Designing an antibody Fv against a phage baseplate protein

How can a binder cover exposed leucines while also satisfying the polar groups beside them? That is the problem at this site on a phage baseplate protein from Spartinivicinus ruber, where strands mixing greasy and charged side chains lie near loops and helical residues. Every structure and effect on binding described here comes from computation rather than experiment.

Target: MTMQGVDRTTGKTLSGLTQLKSRLQQVLSTPIGARIKRRAFGSRVPDLLGRNVSPEAALKAQVYTLEALINPANGVLDFQCQVCRVTVNSDHTGFAIYLQGLWQDQLITLEFAL

Starting Fv: VH: EVQLVESGGGLVQPGGSLRLSCAASGFTVSSSEMHWVRQAPGKGLEWVGWIKPSQGKTDYADSVKGRFTISADTSKNTAYLQMNSLRAEDTAVYYCARGGAYFDYWGQGTLVTVSS VL: DIQMTQSPSSLSASVGDRVTITCRASQDIGKVLAWYQQKPGKAPKLLIYSADKLQSGVPSRFSGSGSGTDFTLTISSLQPEDFATYYCQQMLLLPFTFGQGTKVEIK

The two are predicted to dock like this:
């Protein structure tokens, strides 16, 4: 068996999704300007992190996430976002970010914690 | 108020064809993801396929690929499921659902019976 | 395809009981999982999204938990109107597959 109960096509897709998620996690968690050799890389989402994060901040995080997804410096234009929702996480220090969209003609969903 | 209303179900013989409609109100089909889900009598839910009309994208479950076609008419705010080469195992209640944030809105369903 | 397996297939419980339904995914789906309630003759209704987030208008006695491959729907104090069949669904990638369902009957 090439995969543990997963056909080859599903297995390749899941591996590629793991790599996409890793790229997006780095983009969303990296403040713009923090990488000396890649100053345009990252997002403004980290600017909203801290104690007592509010639902208003979650709306801003949604805008900043969408901003990061269209930034060519981030190298994530292969993901065409169709839905972005952000909620405050349970301890009110960060966000849960839900993204759904097209990647390689496949409708996928990704979730992140920041 | 978001509403979805399916219609067009009925009795059809094996090998026949039927077109289902999903009329939407309270949102625009052209900017949405629309999904079809079916449920055989006494059985569970099975995803059938989807359309994103703004991008012309469709996909289908393997069980129906090549026989079913999903389309949309944006002027009527309606999605369609064209079912061809129907088989007895296609007998089910067919639901349409709005995608994008899990399936938060569903229609009432329309019954398709495929029987000799 | 990602397979979703629910347990149990059915259960009977009394009003006020704590009810737990489990769902297992054949692959790691993170938290990209929904729970639906379906009453006889009706369309499914979304209860829980993102594994543990309560949909608007759903009573707080419903909760979800889990991540990866193992997920749980809990009804903290079963009510007569909770007689229904419950389905989990993965939404990580197409096809968006459902569990086979769990029928909850009130004694």
């Amino acid at each position: 068996m090439t995969m543990q109960g997963v056909d080859r096509t599903t297995g390749k897709t899941l591996s590629g999704l793991t790599q996409l998620k890793s790229r997006l996690q780095q983009v969303l968690s990296t403040p713009i300007g923090a990488r000396i050799k890649r100053r345009a890389f990252g997002s403004r989402v980290p600017d909203l992190l801290g104690r007592n994060v509010s639902p208003e901040a979650a709306l801003k995080a949604q805008v900043y996430t969408l901003e990061a997804l269209i930034n060519p410096a981030n190298g994530v234009l292969d993901f065409q976002c169709q839905v972005c929702r952000v909620t405050v996480n349970s301890d009110h220090t960060g966000f849960a970010i839900y993204l759904q969209g097209l990647w390689q003609d496949q409708l996928i969903t990704l979730e992140f914690a920041l | 108020e978001v509403q979805l209303v399916e219609s067009g179900g009925g009795l059809v013989q094996p090998g026949g064809s039927l077109r289902l409609s999903c009329a939407a109100s309270g949102f625009t089909v052209s900017s949405s993801e629309m999904h079809w889900v079916r449920q055989a009598p006494g059985k569970g839910l099975e995803w059938v396929g989807w359309i994103k009309p703004s991008q012309g994208k469709t996909d289908y479950a393997d069980s129906v690929k090549g026989r079913f076609t999903i389309s949309a008419d944006t002027s009527k705010n309606t999605a369609y499921l064209q079912m061809n080469s129907l088989r007895a195992e296609d007998t089910a209640v067919y639901y349409c659902a709005r995608g994008g944030a899990y399936f938060d809105y569903w229609g009432q369903g329309t019954l398709v019976t495929v029987s000799s | 395809d990602i397979q979703m397996t629910q347990s149990p297939s059915s259960l009977s419980a009394s009003v006020g009981d704590r009810v737990t339904i489990t769902c297992r995914a054949s692959q790691d789906i993170g938290k990209v999982l929904a729970w639906y309630q379906q009453k006889p003759g009706k369309a499914p209704k979304l209860l829980i999204y993102s594994a543990d987030k309560l949909q608007s208008g759903v009573p707080s006695r419903f909760s979800g938990s889990g991540s990866g491959t193992d997920f749980t729907l809990t009804i903290s104090s079963l009510q007569p109107e909770d007689f229904a069949t419950y389905y989990c669904q993965q939404m990580l990638l197409l096809p968006f597959t459902f569990g086979q369902g769990t029928k909850v009957e009130i004694k």

Numbering is sequential along each chain. Binder residues are marked VH or VL, and each variant is made from, and compared with, the best design so far.

1. What does VL V32P, in CDR-L1, do to the interface? Result: The modelled interface improves, and the edit is kept. Proline rests against target T109 and E111, just as valine did. The contacts do not explain the gain, though the compact ring may fit better or steady the loop.

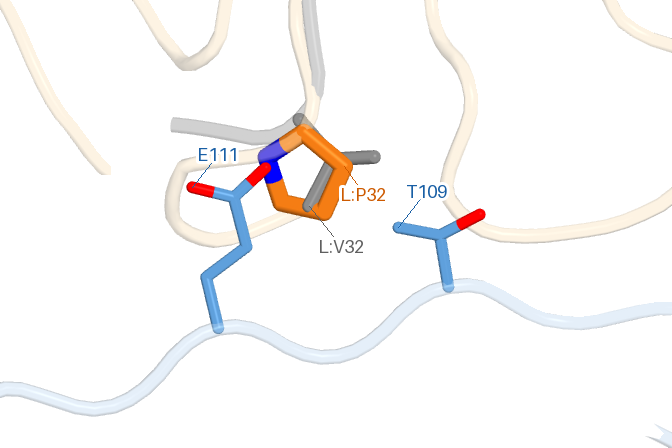
VL V32P beside target T109 and E111, with the old side chain gray, the new one orange and target residues blue. Dashes in these pictures mark polar contacts in a single prediction; only those that persist from model to model count as bonds in the text.

2. How does VH E33Q (CDR-H1) fare together with VL L94T (CDR-L3)? Result: Predicted binding is stronger, and both edits carry forward. Glutamine keeps glutamate's packing on target L107 and adds hydrogen bonds to target Q82 and Q100, plausibly because an amide can both donate and accept. Threonine preserves leucine's packing and backbone bonding at target Q106 and L107. Neither edit can be credited alone.

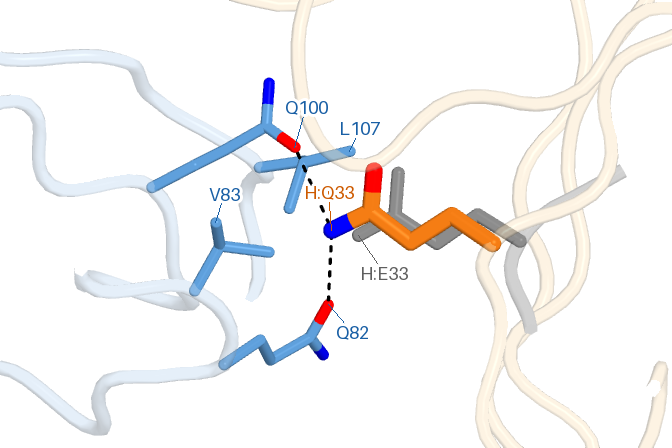
VH E33Q with target Q82, Q100 and L107.

3. What follows from VH Q55T/A101S, in CDR-H2 and CDR-H3? Result: This is a predicted gain, and the pair joins the best design so far. Threonine gives up glutamine's hydrogen bond and packing with target Q82. Serine, like alanine, only grazes target R85 and Y98, and now also Q100. Elsewhere, VL I2 reaches target L14, but the contacts offer no clear explanation.

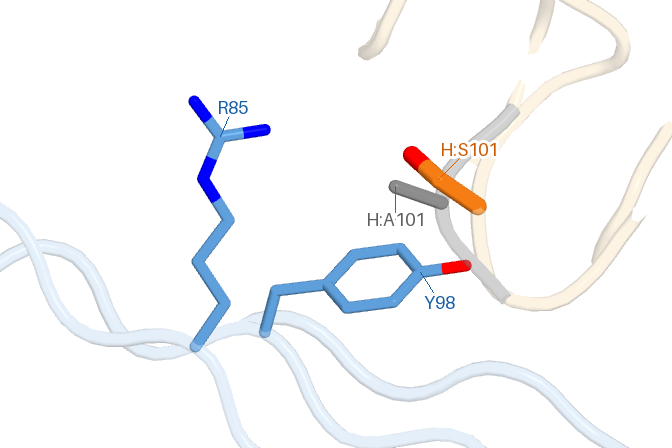
VH A101S near target R85 and Y98.

4. What happens with VH Q33D and VL T94A? Result: The modelled interface deteriorates sharply. The shorter aspartate loses the hydrogen bonds to target Q82 and Q100, and alanine hardly reaches target Q106 or L107. Both positions stop packing on that leucine, so lost reach is a likely cause, though their shares are unknown.

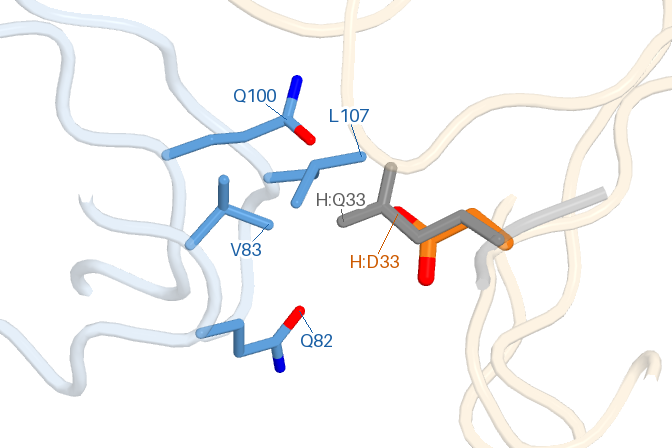
VH Q33D with target Q82, Q100 and L107.

5. How does the CDR-H2 pair VH W50L/K57H compare? Result: Predicted binding is weaker. Tryptophan covered target L102 and L107, whereas leucine merely brushes L107. Histidine still packs on target L102 but loses lysine's salt bridge to target D105. Either the smaller hydrophobic surface or the missing charge could be responsible.

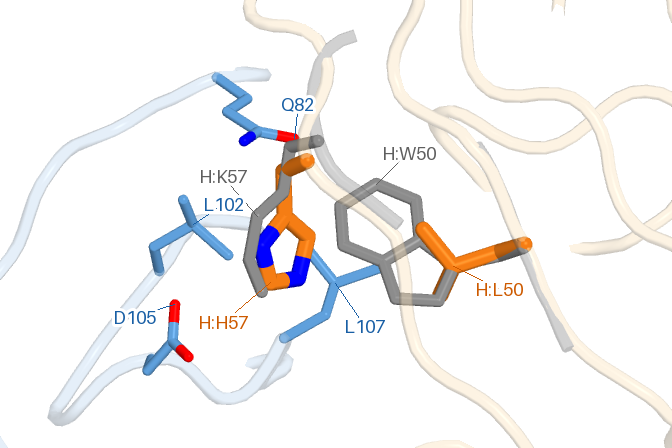
VH W50L/K57H with target L102, D105 and L107.

6. What is the effect of VL L92Y/F96H in CDR-L3? Result: The pair is predicted to be harmful. Tyrosine retains leucine's packing on target L17 and its backbone bond to target T109, and also reaches target L110. The more polar histidine, however, loses most of phenylalanine's contact with target L107, which may outweigh that addition.

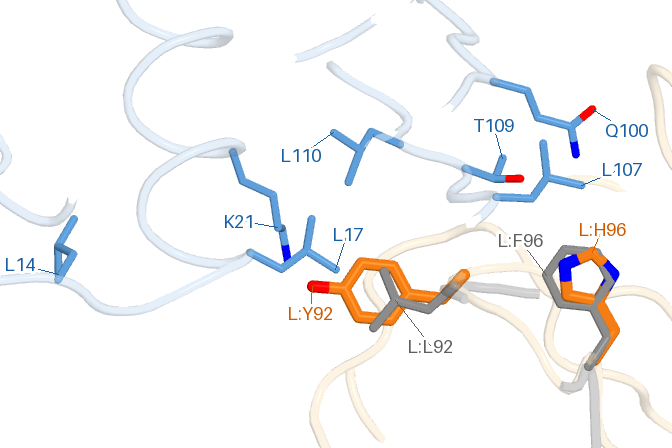
VL L92Y/F96H with target L17, L107, T109 and L110.

7. Does VL S50R, in CDR-L2, help or hurt? Result: It brings a predicted loss. Serine's hydrogen bond to target E111 becomes a salt bridge with added packing, but VL P32 loses its contact with that glutamate. The long arginine may disturb the local fit by more than its charge repays.

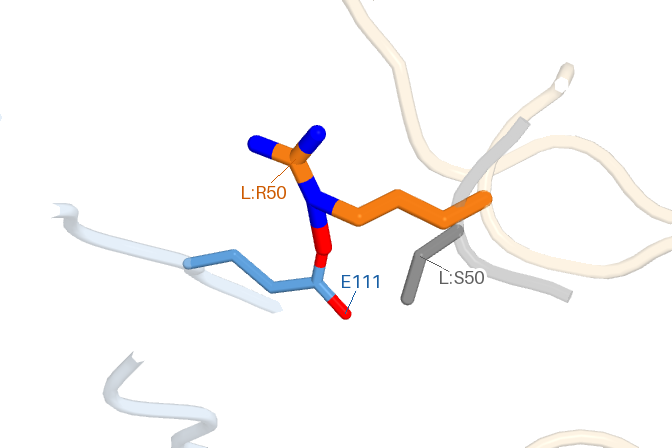
VL S50R beside target E111.

8. What does VH Y102A do in CDR-H3? Result: Predicted binding is much weaker. Tyrosine packed on target Y98 and hydrogen-bonded to target E111, while alanine makes no lasting contact. New backbone bonds from VH G100 and S101 apparently cannot replace the ring and its hydroxyl.

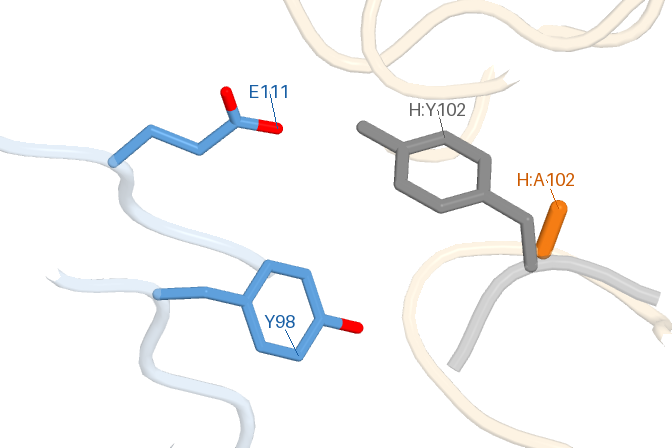
VH Y102A with target Y98 and E111.

9. How does VL S50R/L92F perform? Result: The predicted loss is large. Arginine again forms a salt bridge with target E111, and phenylalanine keeps leucine's contacts with target L17 and T109, but VH Q33 no longer packs on target L107. Since arginine alone cost less, the bulky ring probably adds to the harm in this combination.

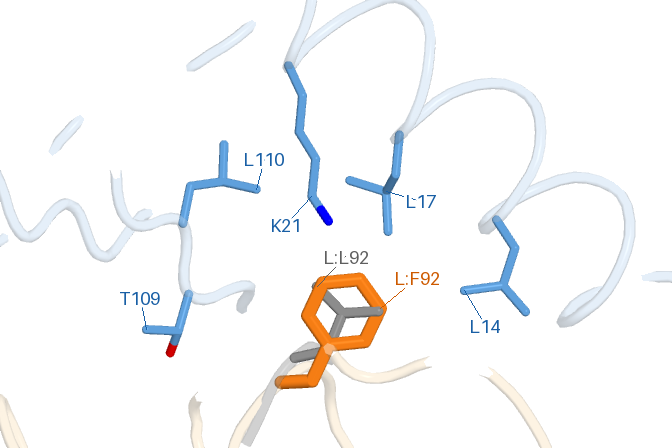
VL L92F with target L17 and T109.

10. What comes of VL L92P? Result: The modelled interface deteriorates. The backbone bond to target T109 survives, but the packing on target L17 disappears. Proline seems too short to do leucine's job, and new contacts from VL I2 and Q27 around target T10 and G11 do not compensate.

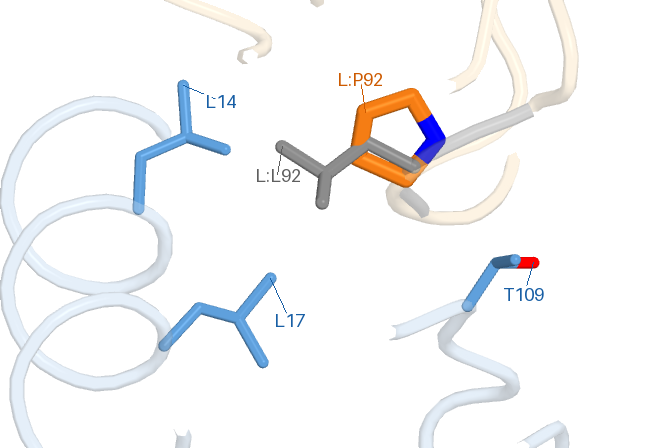
VL L92P with target L17 and T109.

11. How is VL P32L received? Result: It is predicted to be very harmful. Leucine packs on target T109 and E111 as proline does, and only the contact between VL I2 and target L14 is lost. That hardly explains so large a change, but extra bulk or a looser loop might.

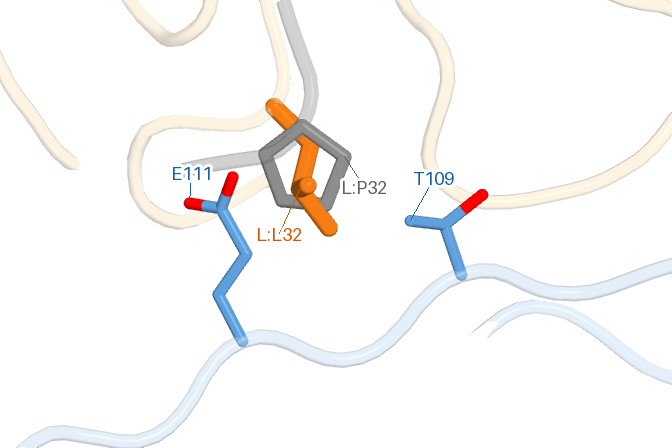
VL P32L beside target T109 and E111.

12. What if VL P32V/T94L restores two starting residues? Result: Predicted binding is far weaker, and the complex cannot be modelled with confidence. Proline had packed on target T109 and E111, and threonine had engaged target Q106 and L107. What their replacements touch is uncertain, so no specific cause can be assigned.

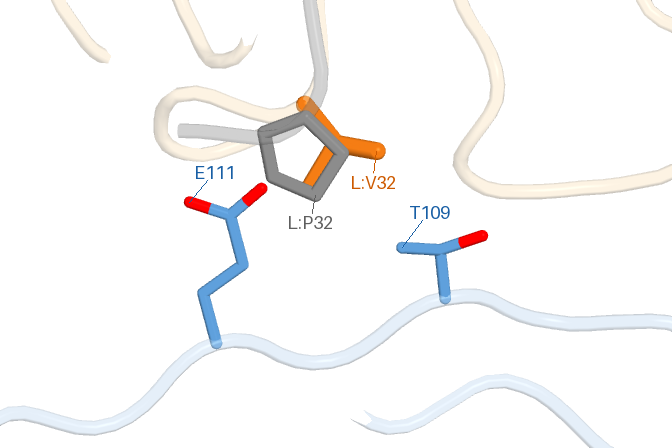
VL P32V near target T109 and E111.

13. What results from VH D59R/Y102D, in CDR-H2 and CDR-H3? Result: The modelled interface deteriorates markedly. Arginine packs on target Q106, where aspartate had no steady contact. The new aspartate at VH 102 only skims target R85 and Y98 and loses the bond to target E111, whose charge it shares. Losing tyrosine is a plausible cause, as in variant 8, although arginine may contribute.

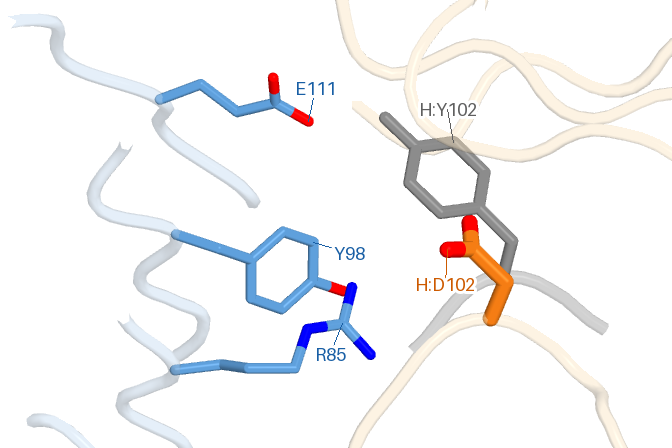
VH Y102D with target R85, Y98 and E111.

14. What difference does VH K52L make in CDR-H2? Result: The edit is predicted to be harmless but no advance, and it is not kept. Leucine packs on target Q82 as lysine did, suggesting that the positive charge matters little here. New CDR-H3 hydrogen bonds to target R85 and Y98 bring no net gain.

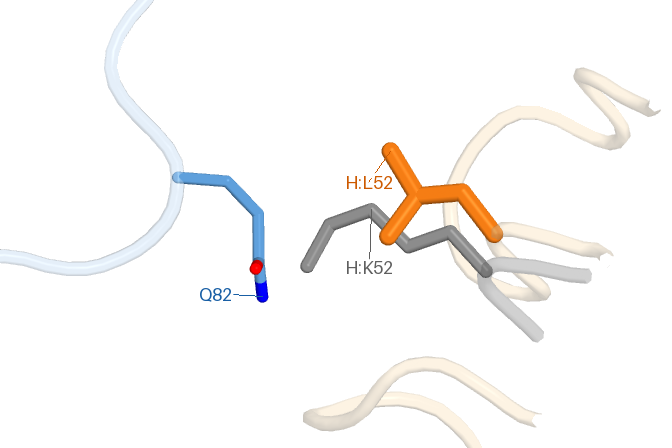
VH K52L beside target Q82.

15. Where does VH Q33K/D59Y leave the design? Result: There is a large predicted loss. Lysine keeps glutamine's bonds to target Q82 and Q100 and its packing on L107, while tyrosine just grazes target D105 and Q106. Several VL contacts vanish, including P32 with target E111. A charge beside target L107 may be costly, but the edits cannot be separated.

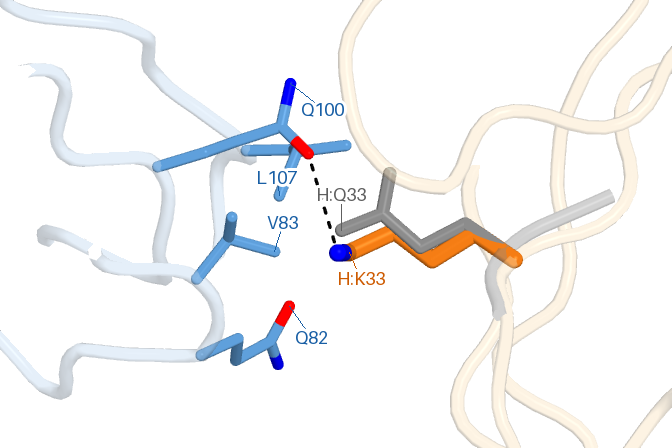
VH Q33K with target Q82, Q100 and L107.

16. How does VL P32V/T94A fare? Result: Predicted binding is much weaker. Valine packs on target T109 but no longer on E111. Alanine keeps the backbone bond to target L107, yet loses threonine's packing there and its bond to target Q106. VH Q33 also slips off target L107, suggesting a looser fit to which either edit could contribute.

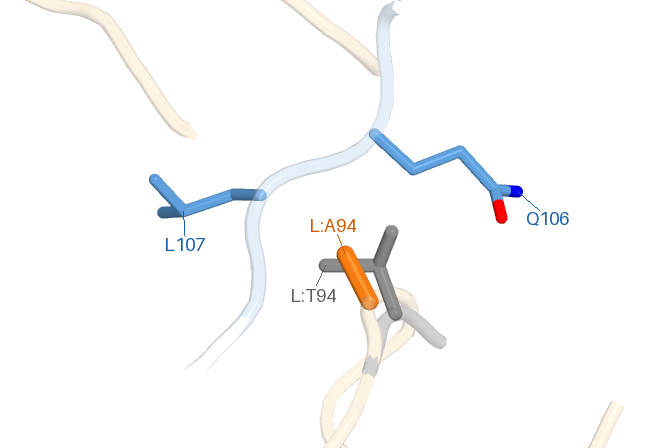
VL T94A with target Q106 and L107.

The best design overall is variant 3, which carries VH E33Q/Q55T/A101S and VL V32P/L94T. Its interface is confidently modelled, and its predicted binding is much stronger than that of the starting Fv.

Final Fv: VH: EVQLVESGGGLVQPGGSLRLSCAASGFTVSSSQMHWVRQAPGKGLEWVGWIKPSTGKTDYADSVKGRFTISADTSKNTAYLQMNSLRAEDTAVYYCARGGSYFDYWGQGTLVTVSS VL: DIQMTQSPSSLSASVGDRVTITCRASQDIGKPLAWYQQKPGKAPKLLIYSADKLQSGVPSRFSGSGSGTDFTLTISSLQPEDFATYYCQQMLLTPFTFGQGTKVEIK

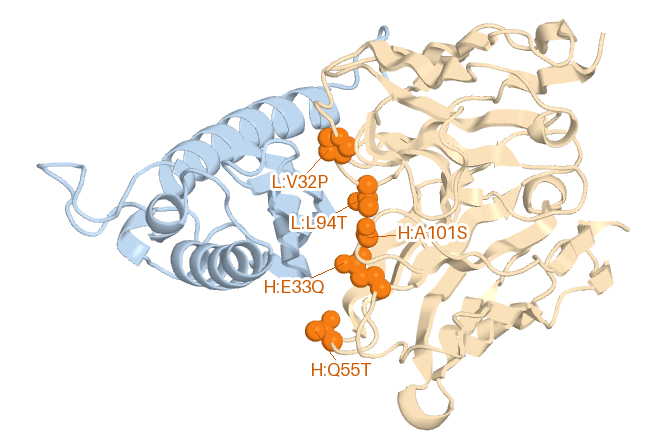
The whole final complex, with the target pale blue, the binder pale orange and the side chains that differ from the start as orange spheres.

What does this target want from a binder? The predictions favor enclosing target L107 with aromatic VH W50 and VL F96, threonine at VL 94, and a neutral glutamine at VH 33 that also bonds to target Q82 and Q100. Lysine at VH 57 supplies a partner for target D105. These preferences come from paired edits and are therefore tentative.

Single edits give firmer support to tyrosine at VH 102, spanning target Y98 and E111, to compact proline at VL 32 and to small serine at VL 50. They also favor leucine over proline at VL 92, where the side chain meets target L17 and the backbone pairs with target T109. VH 52 accepts lysine or leucine.

The predictions argue against uncovering target L107, removing the CDR-H3 tyrosine, or placing longer side chains at VL 32 and 50 beside target E111. Charged residues at VH 33 and aromatics at VL 92 also warrant caution, and an added salt bridge does not guarantee a better modelled interface.